# Fitting a minibinder to the helices of FliJ

The helical surface of the flagellar protein FliJ from Planctomycetaceae mixes leucines and alanines with glutamines and charged residues. A binder must cover the greasy patches while leaving polar groups access to water or a partner.

Target sequence: MSFKFRLESLLTYRRFQLDQCRQLMAEVMRDRANCEDSIGKLQSERDSSLETMRSENSSGQINVRRMASLRYDVSQLDRNKRELMSRIARYEHQLQLCRQAVQQADAAVKTLERLKEKQQKVDEAKQLKKSEIDLQDAWAAVNLRS

Starting minibinder, 88 residues: MSRLEKKIKVIKSILKLLKKERKVDGNGIDVYQELIEIIDDDDDDDDDDDDEIEDLEEIISILEYIIKIAKKIWNILMELVEIASKNN

Predicted complex (target, then binder):
Amino acid sequence: MSFKFRLESLLTYRRFQLDQCRQLMAEVMRDRANCEDSIGKLQSERDSSLETMRSENSSGQINVRRMASLRYDVSQLDRNKRELMSRIARYEHQLQLCRQAVQQADAAVKTLERLKEKQQKVDEAKQLKKSEIDLQDAWAAVNLRS
Amino acid sequence: MSRLEKKIKVIKSILKLLKKERKVDGNGIDVYQELIEIIDDDDDDDDDDDDEIEDLEEIISILEYIIKIAKKIWNILMELVEIASKNN
């Protein structure tokens, strides 16, 4: 390869920076997914408790202590679910910042890649023109010998 | 390692890279200045001077843009550290 991009080291640094920003975003996305999974589990537990309450009420055999315990459990599940929903909202804000950092890092890489591509095209055009001149010179030299 | 610690480690790695770019030597001249000088030395001898000046101006403009991007990323990451530390 005859073409050498003089900013190759800078391009390499910016690609690594982009990868690091992507890794950070993936970690925050994983944290949000974990919270979403926990909310799903809490919702299932809540639904189960409510079904138990409905079954006992329909049976006509109401245990006041058990109904109070089930209501307390549902209240605690709702409280925990609201806390996790608040945490998800904070992760979504962090993800917005991560997306901005990735966009900026990607813009830097793209700008350097476009410059490299432009310089490669200029170099290729110069090499083609030089090859044409060398061919013309070789042809002229052969004809002069005759 | 906790999820918070993993996020902070990645943020610290990115900030270290950004700080290194700004702290190239003790004189405040950084790798960008050296790259600009190398680009200037690699000019074509027989080309139109106006075209060479426009090419160098484009490269310098790109480098200034890259520095502005680095500052934006730094500010974003500092905000992320602050938010992550307060929420956990």

All structures here, and all verdicts on binding, are computed rather than measured. Each candidate mutates the current lead, the best binder so far.

## Glu34 to Gln, Ile38 to Ser, Ile59 to Val

Glu34 has no steady contact, Ile38 rests on target Arg6, and Ile59 grazes target Leu7, Leu115 and Gln119. Would these mutations strengthen or weaken binding?

Strengthen it, by prediction, and this becomes the lead. Val59 settles against target Leu115, while Gln34 and Ser38 have no steady partners. Binder Ser13 and Glu21 gain hydrogen bonds to target Gln20 and Gln17, respectively. No single mutation can take the credit.

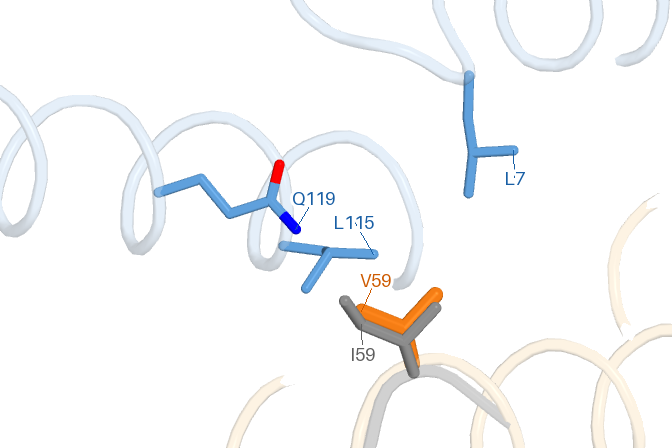
Ile59 to Val, old side chain gray and new orange, with target Leu7, Leu115 and Gln119 in blue. These views use one predicted model apiece and draw its polar contacts as dashes; the text follows the consensus of the predictions, so the two can differ.

## Val10 to Trp, Ile66 to Tyr

Val10 touches target Leu24, and Ile66 meets target Arg14, Ala108 and Leu112. True or false: these mutations favor binding?

False; predicted binding is far worse, with no reliable docking arrangement. The aromatic rings may be too bulky for these spaces.

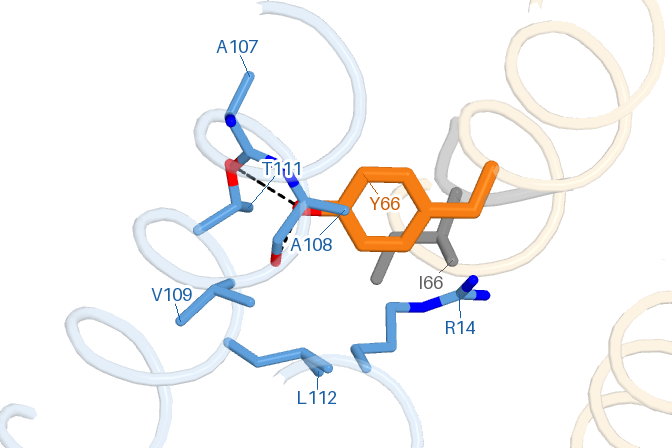
Ile66 to Tyr beside target Arg14, Ala108 and Leu112.

## Ala70 to Met, Ala84 to Gly

Ala70 brushes target Arg14, and Ala84 has no steady contact. Do candidate and lead bind about equally?

No, the candidate is predicted to bind worse. Met70 leans on target Arg14, which loses its salt bridge to binder Asp25. That loss may matter, or glycine may loosen the second helix.

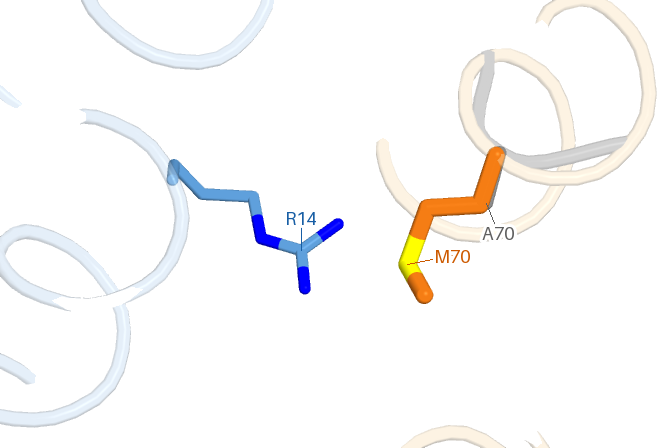
Ala70 to Met beside target Arg14.

## Ser13 to Asn, Glu21 to Phe, Asn87 to Gln

Ser13 hydrogen-bonds to target Gln20, and Asn87 touches target Arg90. Glu21 lies against target Tyr13, pairs with Arg14 and hydrogen-bonds to Gln17. Is this candidate stronger or weaker?

Far weaker in the prediction, which cannot place it confidently. Phenylalanine can supply neither glutamate's salt bridge nor its hydrogen bond, a plausible cause among the three changes.

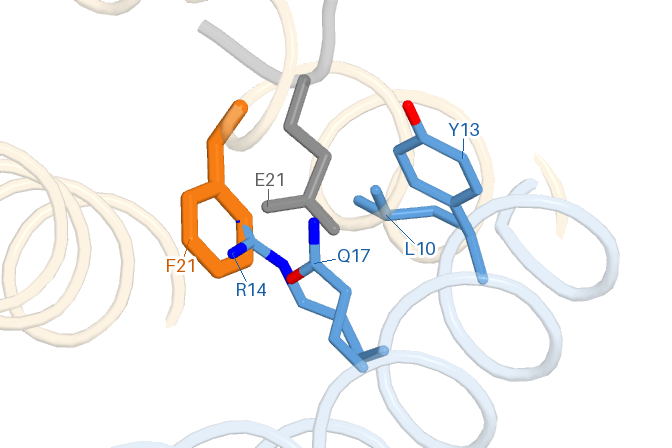
Glu21 to Phe, overlaid on the lead's pose, with target Tyr13, Arg14 and Gln17.

## Asp55 to Leu, Lys71 to Pro

Neither second-helix residue steadily touches the target. Is it true that these mutations favor binding?

No, computed binding is much worse, and no trustworthy complex emerges. Contacts do not explain this, but proline lacks a backbone amide hydrogen and may disrupt the helix.

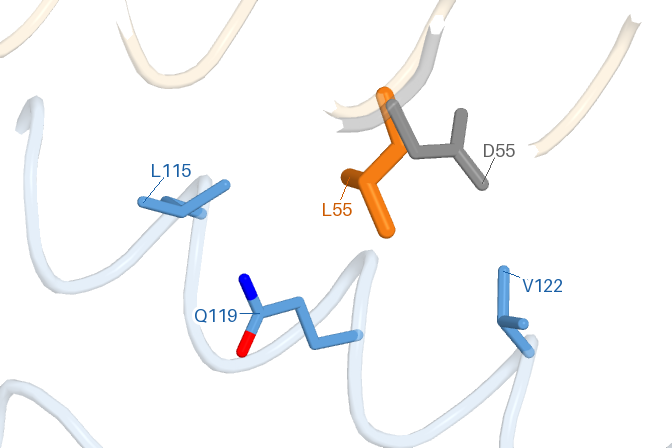
Asp55 to Leu with target Leu115, Gln119 and Val122.

## Leu17 to Phe, Leu80 to Phe

Leu17 meets target Phe16 and Gln17, and Leu80 meets target Gln94 and Leu97. Binding stays about equal: true or false?

False; predicted binding weakens. Phe17 touches target Tyr13 and Phe16, while Phe80 reaches target Leu24, Val28, Gln94 and Cys98. Binder Ser13, Ile14 and Lys72 lose contacts, suggesting that the rings disturb the surrounding fit.

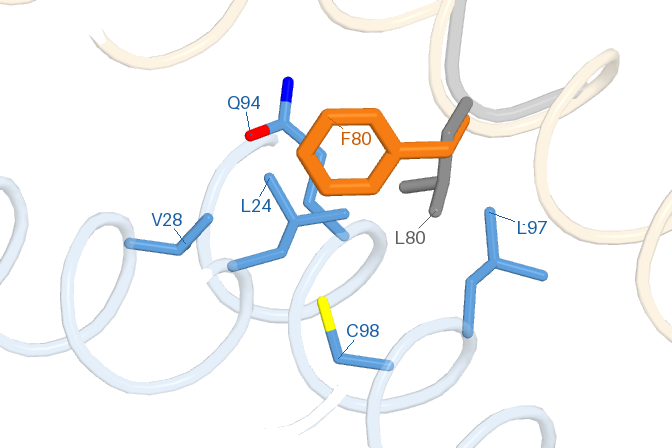
Leu80 to Phe among target Leu24, Val28, Gln94, Leu97 and Cys98.

## Arg3 to Gln, Leu80 to Met

Arg3 forms salt bridges with target Glu27 and Asp31, near the like-charged Arg30. Leu80 rests on target Gln94 and Leu97. Would binding be stronger or weaker?

Weaker, the prediction suggests. Gln3 touches only target Asp31. Met80 adds target Leu24 and Cys98, but binder Ile83 leaves target Gln94. Both replacements so far hint that leucine's shape suits position 80, though neither comes alone.

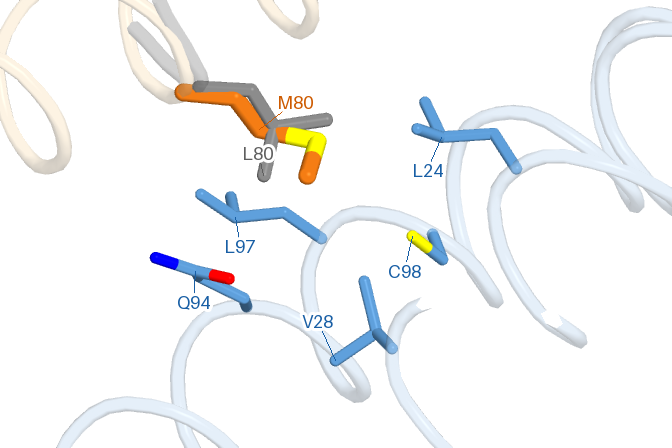
Leu80 to Met among target Leu24, Gln94, Leu97 and Cys98.

## Gly28 to Met, Ala70 to Gly

Gly28 has no steady partner, and Ala70 grazes target Arg14. True or false: this pair favors binding?

True, as modelled, and both mutations join the lead. Met28 covers target Leu7 and Leu10, while Gly70 makes no lasting contact. Burying those leucines probably helps, though extra room near target Arg14 could also contribute.

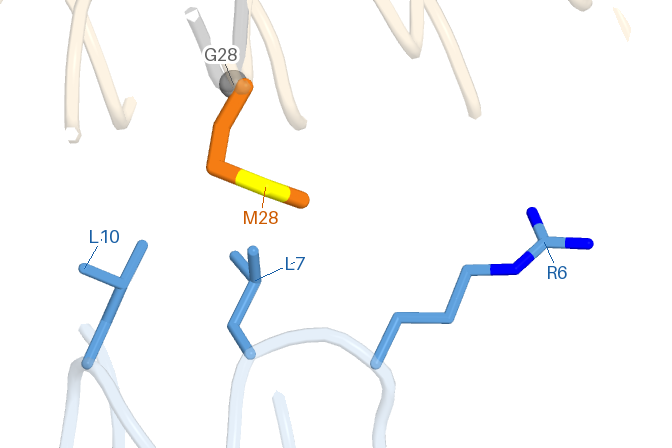
Gly28 to Met beside target Arg6, Leu7 and Leu10.

## Arg3 to Val, Leu35 to Met

Arg3 pairs with target Glu27 and Asp31, while Leu35 skims target Arg6. Does this candidate roughly match the current lead?

Yes, predicted binding is about equal, so the lead stays. Val3 touches target Asp31, Met35 meets target Arg6, and binder Lys7 gains a hydrogen bond to target Gln94. Repulsion from target Arg30 may offset the value of the original salt bridges.

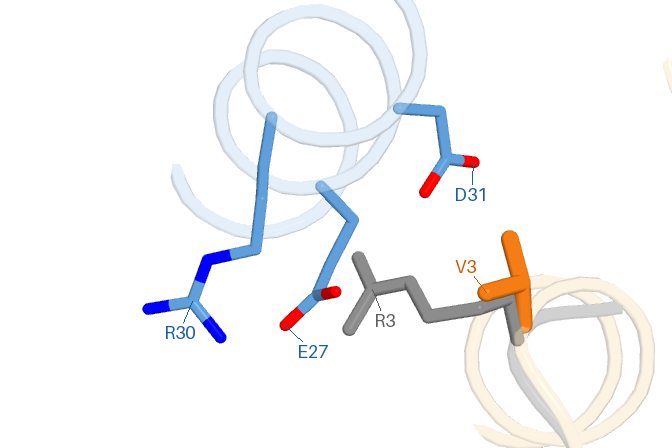
Arg3 to Val beside target Glu27, Arg30 and Asp31.

## Ile66 to Leu, Leu77 to Tyr

Ile66 sits against target Arg14 and Leu112, and Leu77 just reaches target Leu24. Is this a stronger or a weaker binder?

Much weaker, by prediction. Leu66 touches target Leu10, Ala108 and Leu112, with a backbone hydrogen bond to Arg14. Tyr77 meets target Cys21 and Leu24. The binder shifts, and its Arg3 loses its bonds to target Glu27. Tyrosine's bulk or leucine's different branching may force a poorer fit.

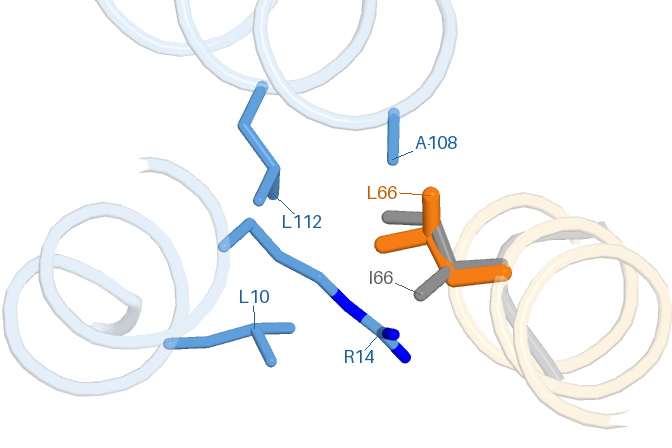
Ile66 to Leu among target Leu10, Arg14, Ala108 and Leu112.

## Arg3 to Lys, Glu21 to Gln, Ile83 to Lys

Arg3 pairs with target Glu27 and Asp31, Glu21 pairs with target Arg14, and Ile83 touches target His93. True or false: these mutations favor binding?

False; computed binding is essentially unchanged, and the lead stands. Lys3 touches target Asp31, and Lys83 keeps target His93. Gln21 loses the salt bridge but hydrogen-bonds to target Gln17 and the Tyr13 backbone, which may compensate.

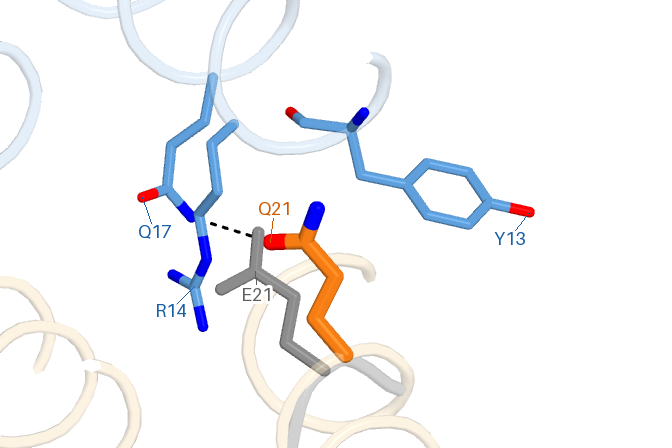
Glu21 to Gln beside target Tyr13, Arg14 and Gln17.

## Ile36 to Glu, Val59 to Ile

Ile36 has no steady contact, and Val59 rests on target Leu115. Candidate and lead bind about equally: true or false?

True, by prediction, and neither mutation is kept. Glu36 finds no partner, while Ile59 holds target Leu115. Either branched side chain seems adequate there.

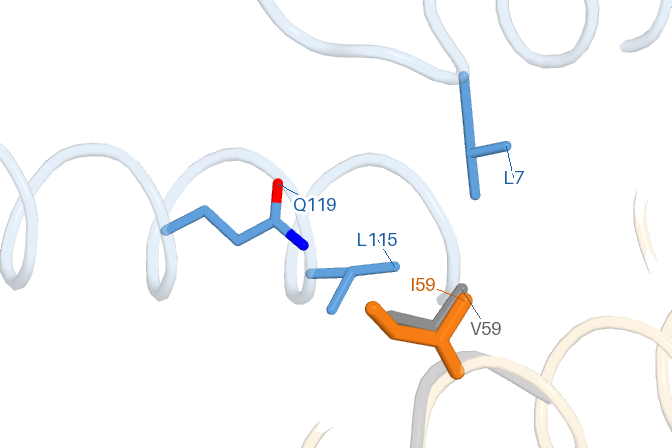
Val59 to Ile with target Leu7, Leu115 and Gln119.

## Met28 to Gln, Leu35 to Glu, Ile69 to Gln

Met28 covers target Leu7 and Leu10, Leu35 brushes target Arg6, and Ile69 lies on target Gln104, Ala107 and Ala108. Would binding strengthen or weaken?

Neither; it is modelled as equivalent, and the lead remains. Gln28 still covers both leucines, Glu35 forms a salt bridge with target Arg6, and Gln69 only grazes target Gln104. The new charge pair may balance the lost packing.

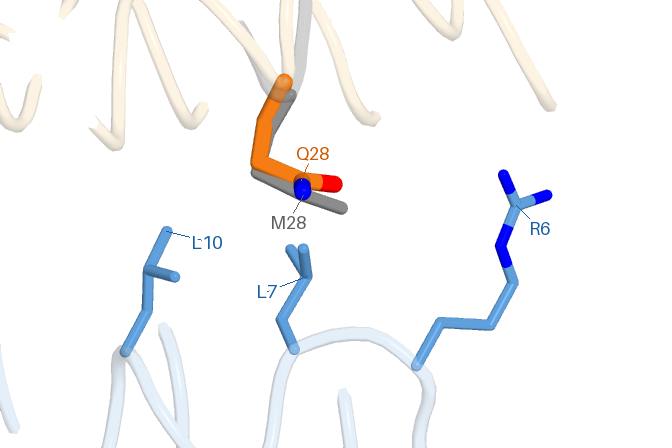
Met28 to Gln beside target Arg6, Leu7 and Leu10.

## Arg3 to Leu, Lys72 to Arg

Arg3 bridges target Glu27 and Asp31, and Lys72 leans on target Gln104. Is it true that these mutations favor binding?

No, predicted binding holds about level, so neither is adopted. Leu3 touches target Asp31, and Arg72 hydrogen-bonds to target Gln104. Binder Lys7 bonds to target Gln94, but binder Ile66 leaves target Leu112, so gains and losses may cancel.

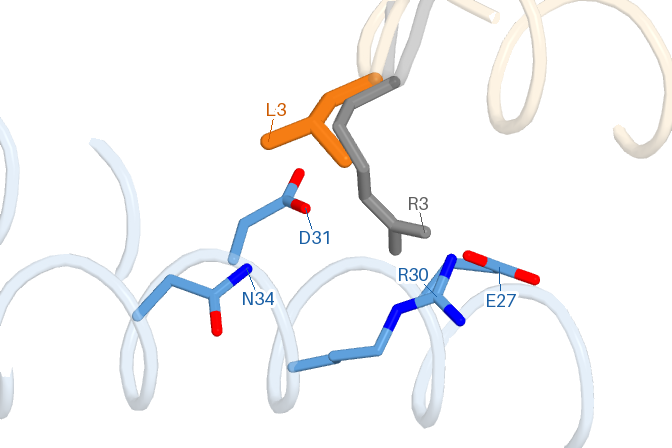
Arg3 to Leu with target Glu27, Arg30, Asp31 and Asn34.

## Leu18 to Ser, Lys20 to Phe

Leu18 skims target Gln17, and Lys20 lies against target Tyr13. Does binding stay about the same?

No, it is predicted to weaken. Ser18 hydrogen-bonds to target Gln17 and Phe20 keeps target Tyr13, but binder Val24 and Met28 both lose target Leu10. The new bond probably fails to repay that hydrophobic loss.

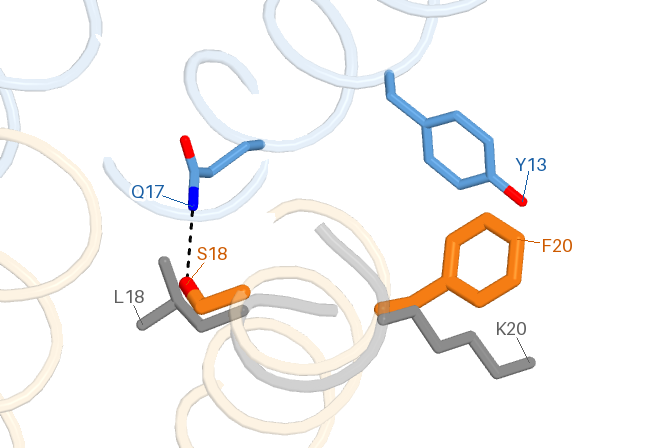
Leu18 to Ser and Lys20 to Phe beside target Tyr13 and Gln17.

## Arg3 to Met, Lys6 to Gln, Ser13 to His

Arg3 pairs with target Glu27 and Asp31, Lys6 grazes target Glu27, and Ser13 now only brushes target Gln20. Is this candidate stronger or weaker?

Weaker, as computed. Met3 and Gln6 make no steady contact. His13 hydrogen-bonds to target Gln20 and Glu27, while binder Glu21 loses its bond to target Gln17. The first helix may be less well seated.

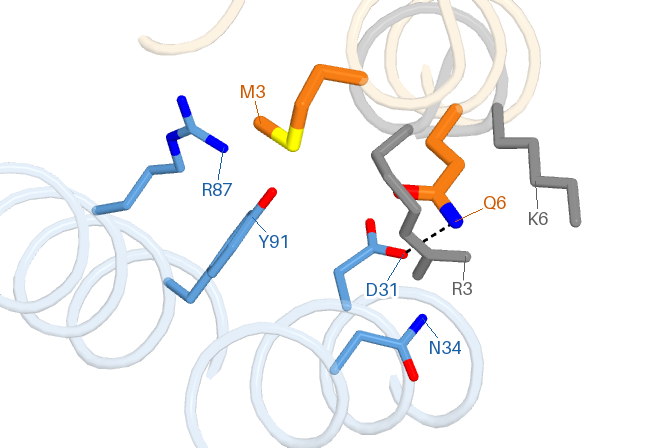
Arg3 to Met and Lys6 to Gln, with the old binder overlaid on the new pose, near target Asp31, Asn34, Arg87 and Tyr91.

## Tyr65 to Phe, Leu80 to Gln

Tyr65 rests on target Thr111, and Leu80 nestles among target Leu24, Gln94 and Leu97. True or false: this pair favors binding?

False; predicted binding falls sharply, with no dependable placement. A polar amide among leucines is a likely cause, though losing the tyrosine hydroxyl may also matter.

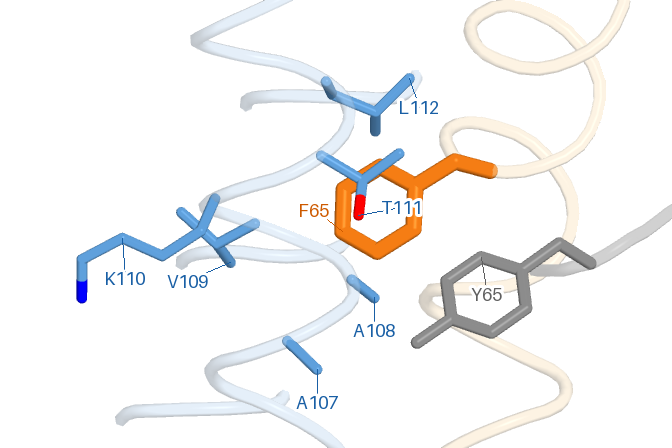
Tyr65 to Phe, overlaid on the lead's pose, with target Ala107, Ala108, Thr111 and Leu112.

## The resulting design and what FliJ wants

The best design carries Gly28 to Met, Glu34 to Gln, Ile38 to Ser, Ile59 to Val and Ala70 to Gly. It is predicted to bind far better than the start, with a confidently modelled interface.

Final sequence: MSRLEKKIKVIKSILKLLKKERKVDGNMIDVYQQLIESIDDDDDDDDDDDDEIEDLEEVISILEYIIKIGKKIWNILMELVEIASKNN

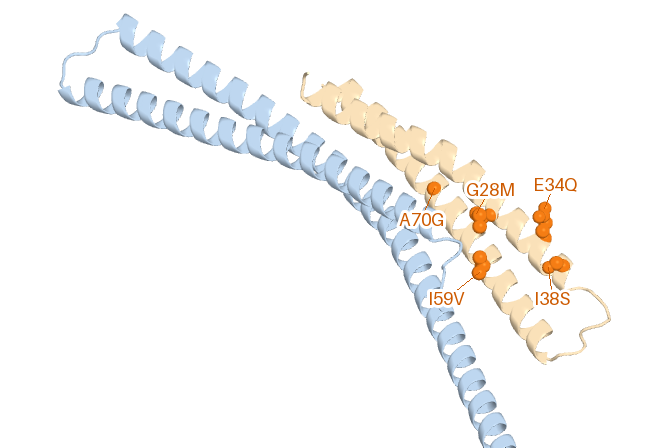
The final complex, target pale blue and binder pale orange, with side chains that differ from the start as orange spheres.

The predictions favor two helices lined with aliphatic side chains. On the binder's second helix, Val59, Ile62, Ile66, Ile69, Ile73, Ile76 and Leu80 follow the target from Leu115 to Gln94. On its first, Val10 and Ile11 cover target Leu24, Ile14 and Leu17 continue the strip, and Val24 and Met28 cover target Leu10. Position 28 appears to need reach, which glutamine also supplies.

They also favor polar partners for target Arg14 and Gln17, with aspartate at binder position 25 and glutamate or glutamine at 21. Binder position 3 is permissive, accepting lysine, valine or leucine alongside other mutations.

The predictions disfavor candidates with aromatic rings at binder positions 10, 17, 21, 66 or 77, replacements for Leu80, or proline within the second helix, although each was tried with other changes. An added contact is a poor guide unless the existing fit survives it.